# Fitting a nanobody to a helix and strand on a DUF1818 protein

The site on this DUF1818 domain-containing protein from Synechococcus poses a problem of mixed chemistry. A helix and a neighbouring strand present leucine and isoleucine side chains among amides and charged groups. A binder has to cover the greasy parts while compensating the polar groups for the water it displaces.

Target sequence: MNSTTSTLPPNCWPSPAPLQREGDGWRLAVDPAKPFVAMVGGENWACELRAAELQALCHGVTLLVRQHCAIAEQLMAEESITINHESRGLWIELSGTAASWSLRFLLEPEADRGCEGAWSAQASPRLAMALQQLDGSGTLQH

Starting nanobody: DVQLQASGGGSVQAGGSLRLSCVASQNLGEEWVFGWYRQVPGSQRERVALIGDSFTKLAGSVEGRFTISRDNAKNSIYLQMNNLKPEDSAVYYCRAMSGSSYWGQGTQVTVSS

Predicted structure:
């Protein structure tokens, strides 16, 4: 369901719907009507993100996964690589082998908050797929 | 689609330096990864260095001696090779990767004792 009512009166324009996705070791909830539009998490942690921070996470994760995919055939089976991306206070890292890699991020404090998170190698590809689907669906306003 | 032109090879004495350049035929976005590879006759191409938008990786055998850099304004990737050794002699190739992969023509590096 891609529509939801905001705290405002109904109108003739569709609103983005809240979305909730989860799998083993990862969680993602998005509600564009909230000031912290997203919650991302793992087994035992969660972090709220503003719209710009969620957009940065989606972009950076998608970028790192594409970069990793582009070089994966060049890695020996046991060879590990670490690649990263930073966009306005959000630092993201992909680390691992061609077949088994994990994601983590650090949101540096602006004025009053920061957070960090990491996903297991099992969860990371599925979390990345969910973020890519989120960006491709237009749920994120730009 | 993407064409790469490598240059800067040559002959140098051991301990010397060379700078290789690789120019892409068009601007390539942040998702692209570039690399330098080298090959001696009868061997597979060996990865020497990789560079992405925010990362670099060097092969252990050249760590501390080689530096890879990128100039997006000039569509160029560079390999600065210092303290060259005879075992660095090879044909060097640049490569651009995004899902597809494109190779430049080789440039010969010869390091004499």
């Amino acid at each position: 369901m891609n529509s939801t009512t905001s705290t405002l009166p109904p109108n003739c324009w569709p609103s983005p719907a809240p979305l909730q996705r989860e799998g083993d070791g990862w969680r993602l909830a998005v509600d564009p009507a909230k000031p912290f539009v997203a919650m991302v998490g793992g087994e035992n942690w969660a972090c709220e993100l503003r719209a710009a921070e969620l957009q940065a996470l989606c972009h950076g994760v998608t970028l790192l996964v594409r970069q990793h995919c582009a070089i994966a055939e060049q890695l020996m089976a046991e060879e590990s690589i670490t690649i990263n991306h930073e966009s306005r206070g959000l630092w993201i890292e992909l680390s691992g082998t061609a077949a088994s890699w994990s994601l983590r991020f650090l949101l540096e404090p602006e004025a009053d908050r920061g957070c960090e998170g990491a996903w297991s190698a099992q969860a990371s590809p599925r979390l990345a797929m969910a973020l890519q689907q989120l960006d491709g669906s237009g749920t994120l306003q730009h | 689609d993407v064409q790469l032109q490598a240059s800067g090879g040559g002959s140098v004495q051991a301990g010397g330096s060379l700078r290789l350049s690789c120019v892409a035929s068009q601007n390539l976005g942040e998702e692209w990864v570039f690399g330098w590879y080298r090959q001696v006759p009868g061997s597979q191409r060996e990865r020497v260095a990789l560079i992405g938008d925010s990362f670099t990786k060097l092969a252990g055998s050249v760590e501390g001696r080689f530096t890879i850099s990128r100039d997006n304004a000039k569509n160029s990737i560079y390999l600065q090779m210092n303290n060259l050794k005879p075992e660095d002699s090879a044909v060097y190739y640049c490569r651009a990767m995004s899902g597809s992969s494109y190779w430049g023509q080789g440039t010969q590096v010869t390091v004499s004792s």

All structures and outcomes here are computed predictions about the interface, not measurements. Numbering is sequential along each chain and follows no antibody scheme. Target residues are always labelled as such, and the parent is the best design so far.

## 1. E30Q and R95Y

E30 in CDR1 hydrogen-bonds to target H59, rests against target L63 and makes a backbone hydrogen bond with target Q67. R95 in CDR3 hydrogen-bonds to target Q74. There is reason to expect that these substitutions make binding much weaker.

Q30 loses the histidine bond, while Y95 still bonds to target Q74. Elsewhere, V33 and K57 lose packing contacts, although other contacts form. Neither substitution can be blamed alone, and the starting design remains the parent.

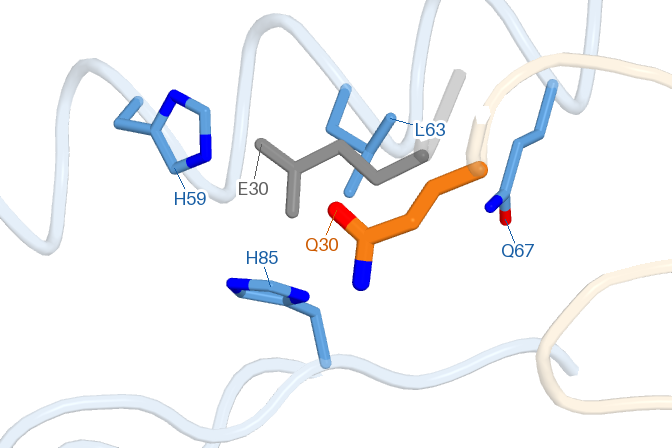
E30Q near target H59, L63 and Q67, with the old side chain gray, the new one orange and target residues blue. Each close-up shows one of several predicted models, with close polar atoms joined by dashes; the text follows the consensus of the predictions, so the two can differ.

## 2. K57L

K57 in CDR2 lies against target I81 on the strand. Calculations indicate that K57L favors complex formation.

L57 only grazes target L75, E79 and I81, but other residues engage: Y37 bonds to target Q74, S54 bonds to the backbone of target N84, and F55 meets target I71. Removing a charge beside nonpolar residues may let the whole face seat better. K57L is carried forward.

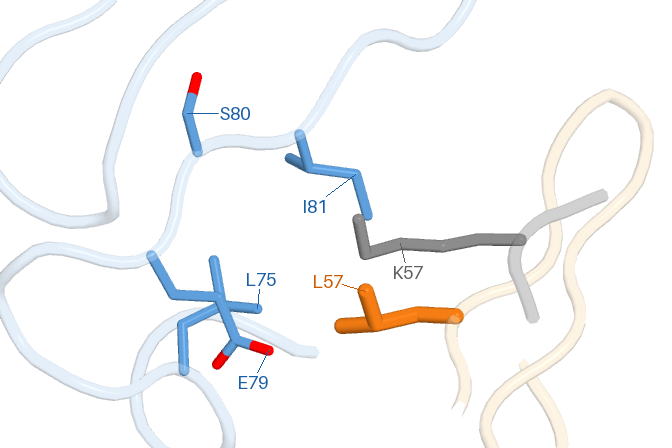
K57L beside target L75, E79 and I81.

## 3. R95K

R95 offers its guanidinium group to the amide of target Q74. Introducing R95K is predicted to leave binding about the same.

Lysine keeps the charge but only brushes that glutamine, suggesting that this particular hydrogen bond contributes little. The parent keeps R95.

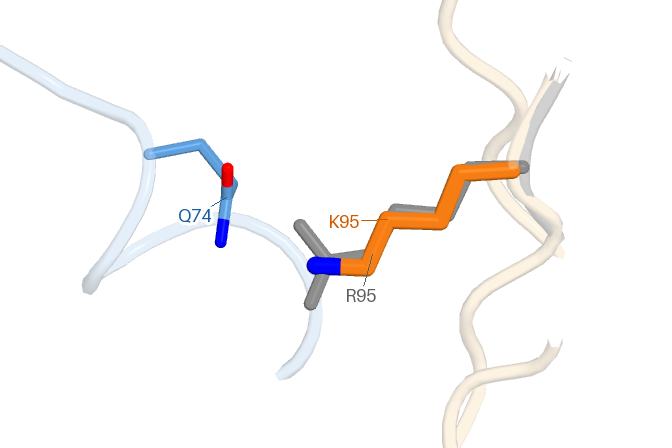
R95K beside target Q74.

## 4. M97L and S98G

In CDR3, M97 lightly touches target A70 and Q74, and S98 skims target R66 and A70. The modelled complex bearing both substitutions is likely tighter than the parent's.

L97 adds a faint contact with target I71, and G98 stays near target A70 alone. Such small differences hardly explain the gain, although leucine's lower flexibility or glycine's backbone freedom could help. Both substitutions join the parent.

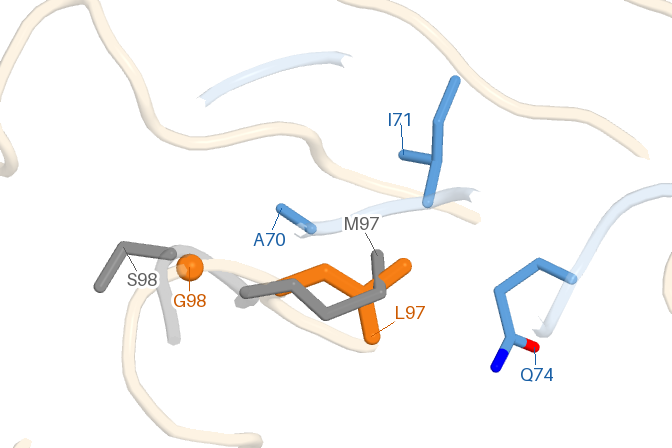
M97L and S98G alongside target A70, I71 and Q74.

## 5. L50K and R95P

L50 in CDR2 covers target I71, and R95 bonds to target Q74. Predicted binding after L50K and R95P: greatly reduced, tentatively.

This variant cannot be placed reliably on the target, so its contacts are unknown. Lysine would bring a charge onto a hydrophobic spot, and proline could distort the strand leading into CDR3. Either might suffice, and neither is kept.

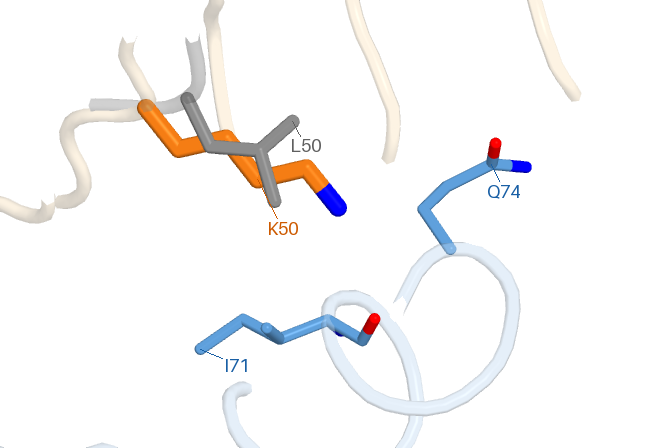
L50K with target I71 and Q74.

## 6. L97I

L97 sits loosely against target A70, I71 and Q74. There is reason to expect that L97I makes binding weaker.

Isoleucine actually presses more closely on target A70 and Q74, so the contacts offer no clear explanation. Branching next to the backbone may suit this loop poorly. L97 stays.

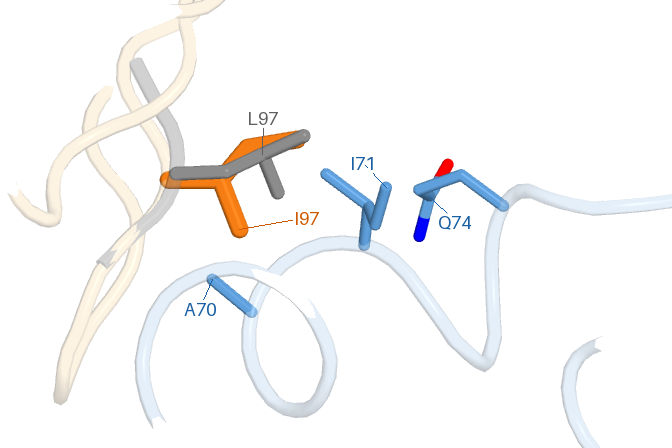
L97I facing target A70, I71 and Q74.

## 7. E31D and D53S

E31 in CDR1 makes glancing contact with target L63, R66 and Q67, while D53 in CDR2 has no consistent partner. Calculations indicate that this pair favors complex formation.

D31 nestles against target L63 and R66 and forms a salt bridge with the arginine. S53 hydrogen-bonds to target Q67 through both backbone and side chain. The shorter acid seems to position its charge better, and a small hydroxyl suits the glutamine's amide. Their contributions cannot be separated here, and both are carried forward.

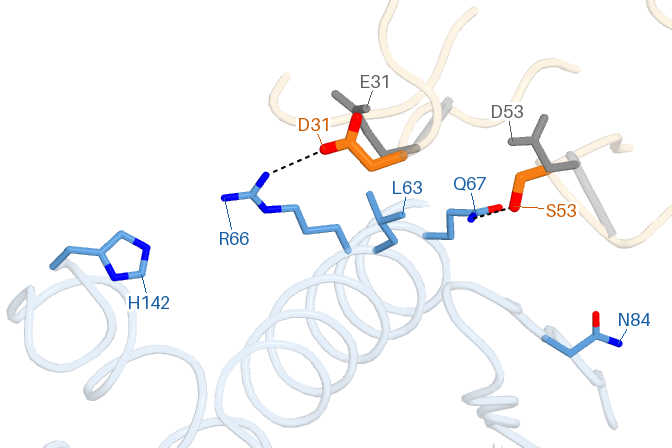
E31D and D53S with target L63, R66, Q67 and N84.

## 8. G52S and G98F

G52 in CDR2 just reaches target Q67, as G98 does target A70. Introducing G52S and G98F is predicted to lower binding.

S52 and S54 now bond to target Q67, but S53 loses its backbone bond there and S54 eases off target N84. F98 gains no contact for its bulk. Serine may be disturbing the fit of CDR2, though a cost from F98 is also possible. The parent retains both glycines.

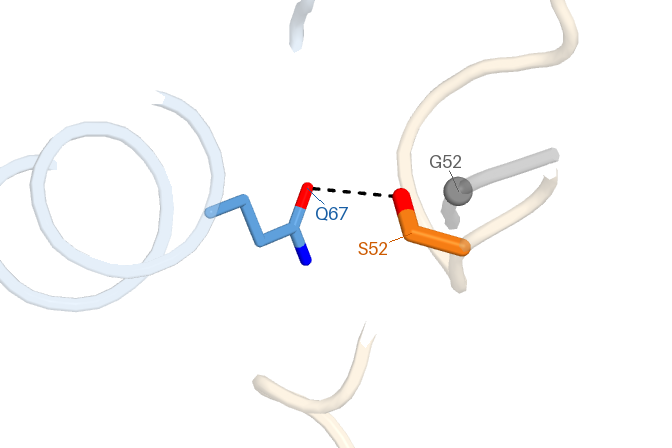
G52S next to target Q67.

## 9. G52L

This time G52, lightly touching target Q67, changes alone. The modelled complex bearing G52L is likely far looser than the parent's.

Leucine lies against target Q67 and I71, and packing increases at several other positions. However, V33 and the S53 backbone lose their hold on target Q67, and E30 loses its bond to target H59. The side chain probably acts as a wedge, trading well-aligned polar contacts for extra bulk. G52 stays.

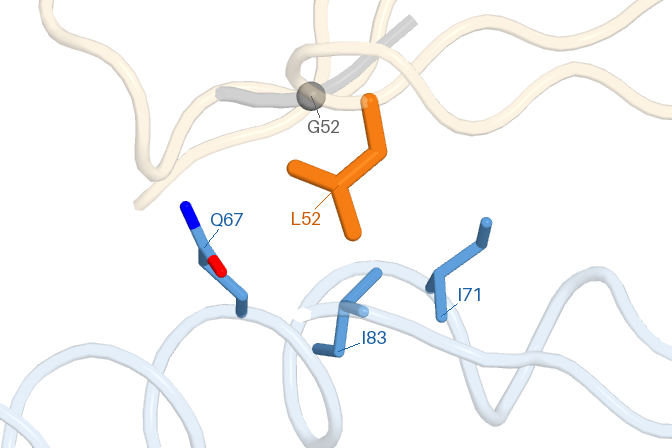
G52L among target Q67, I71 and I83.

## 10. D31T and G98A

D31 touches target L63 and pairs with target R66, while G98 skirts target A70. Predicted binding after D31T and G98A: sharply reduced, tentatively.

T31 keeps the leucine contact but cannot form a salt bridge, and A98 finds no lasting partner. The E30 bond to target H59 and the S53 backbone bond to target Q67 also disappear. Losing the charge is a plausible cause, though alanine may contribute. The parent is unchanged.

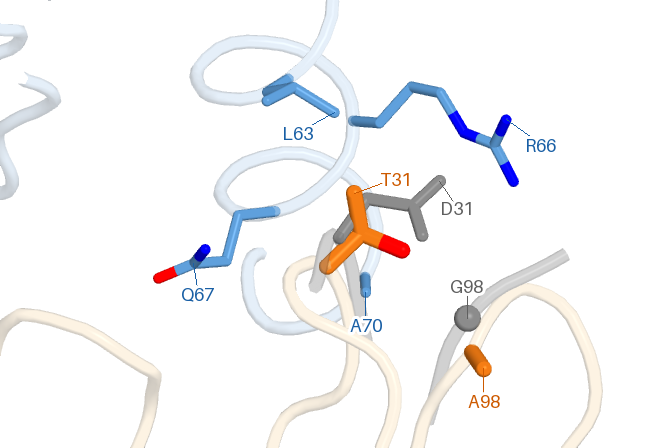
D31T and G98A with target L63, R66, Q67 and A70.

## 11. S53A and L57Y

S53 bonds to target Q67, and L57 in the current parent rests on target I81. There is reason to expect that S53A with L57Y weakens binding.

Alanine preserves the backbone bond but lacks the hydroxyl, and tyrosine makes no stable contact. S54 switches from target N84 to target H85. The cost could arise at the helix, the strand or both, and the pair is dropped.

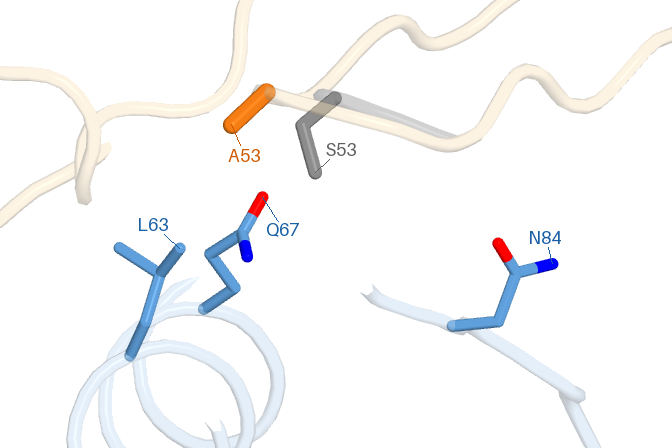
S53A near target L63, Q67 and N84.

## 12. E30S

E30 bonds to target H59 and leans on target L63. Calculations indicate that E30S is roughly neutral toward complex formation.

Serine gives up both contacts and gains a backbone hydrogen bond with target Q67. The histidine bond therefore looks replaceable, and its loss alone probably does not explain earlier declines. The parent keeps E30.

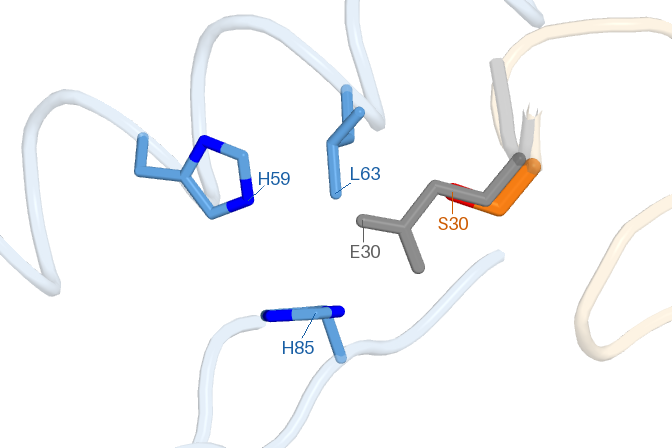
E30S beside target H59, L63 and H85.

## 13. E30I and L57F

E30 contacts target H59 and L63 on the helix, while L57 meets target I81 on the strand. Introducing E30I and L57F is predicted to lower binding substantially.

I30 only grazes target L63 and Q67, and F57 scarcely reaches target I81. S54 releases target N84, and R95 loses its bond to target Q74. As with Y57, an aromatic ring may unsettle the strand contacts, but neither variant isolates that effect. Neither substitution is kept.

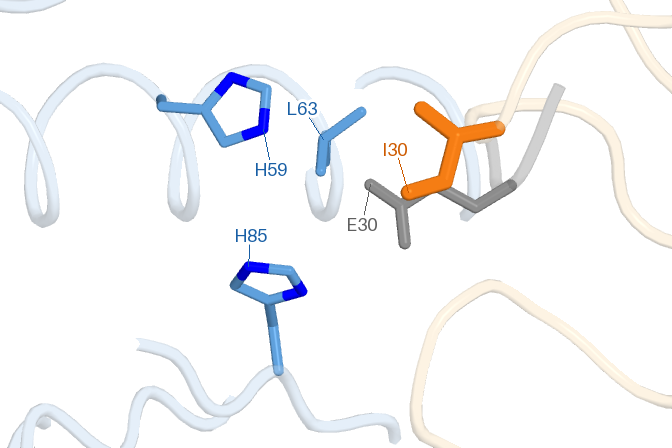
E30I beside target H59, L63 and H85.

## 14. D31E and R95T

D31 engages target L63 and R66, and R95 bonds to target Q74. The modelled complex bearing D31E and R95T is likely looser than the parent's.

E31 touches target R66 without a salt bridge, and T95 has no steady contact. The nanobody shifts, breaking the bonds from framework Y37 and R47 to target Q74 and from the S53 backbone to target Q67. Charge alone seems insufficient at position 31, although T95 could also drive the shift. The parent stands.

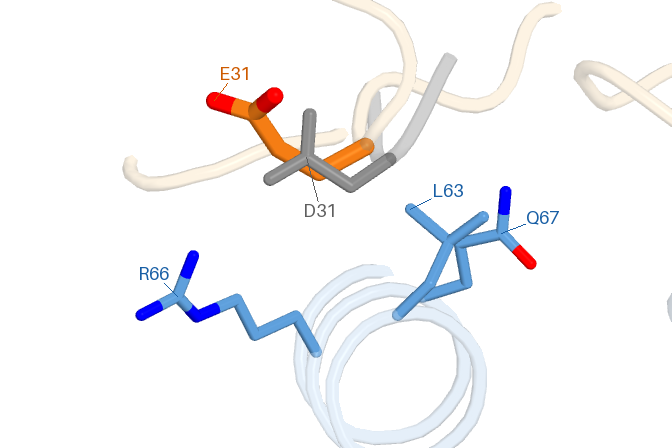
D31E near target L63, R66 and Q67.

## 15. G52L and F55Y

G52 lies just beside target Q67, and F55 bridges target I71 and I83. Predicted binding after G52L and F55Y: greatly reduced, tentatively.

Y55 keeps both contacts, adds target I81 and bonds to the backbone of target S80. L52 again presses on target Q67 and I71, with the same losses as before. Since G52L alone carries a large predicted penalty, tyrosine's own effect remains unresolved. The pair is not adopted.

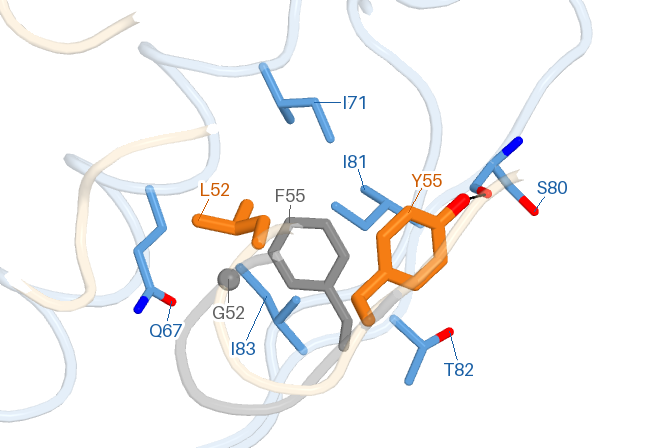
G52L and F55Y with target Q67, I71, S80, I81 and I83.

## What the predictions favor

The best design is variant 7, carrying E31D, D53S, K57L, M97L and S98G. It is predicted to bind far better than the start, with a confidently modelled interface.

Final sequence: DVQLQASGGGSVQAGGSLRLSCVASQNLGEDWVFGWYRQVPGSQRERVALIGSSFTLLAGSVEGRFTISRDNAKNSIYLQMNNLKPEDSAVYYCRALGGSSYWGQGTQVTVSS

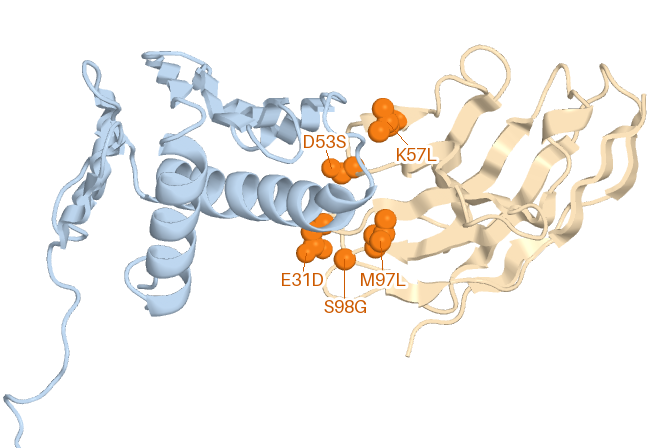
The final complex, with the target pale blue, the binder pale orange and side chains that differ from the start as orange spheres.

Along the helix, the predictions favor short, well-placed polar groups: aspartate at binder position 31 for target R66, and serine at 53 for target Q67, with glycine at 52 leaving room. Framework Y37 and R47 hold target Q74, and R47 also pairs with target E79.

The hydrophobic centre is target I71, covered by V33, L50 and F55. Along the strand, F55 reaches target I83, L57 meets target I81, and S54 bonds to the backbone of target N84. In CDR3, leucine is preferred to isoleucine at 97, alongside glycine at 98. Position 30 tolerates serine, and 95 tolerates lysine.

The clearest thing to avoid is bulk at 52. Paired substitutions also caution, less firmly, against aromatics at 57, charge at 50, proline at 95 and replacing D31. On this surface, extra packing is not predicted to pay when it disrupts the hydrogen bonds around target Q67.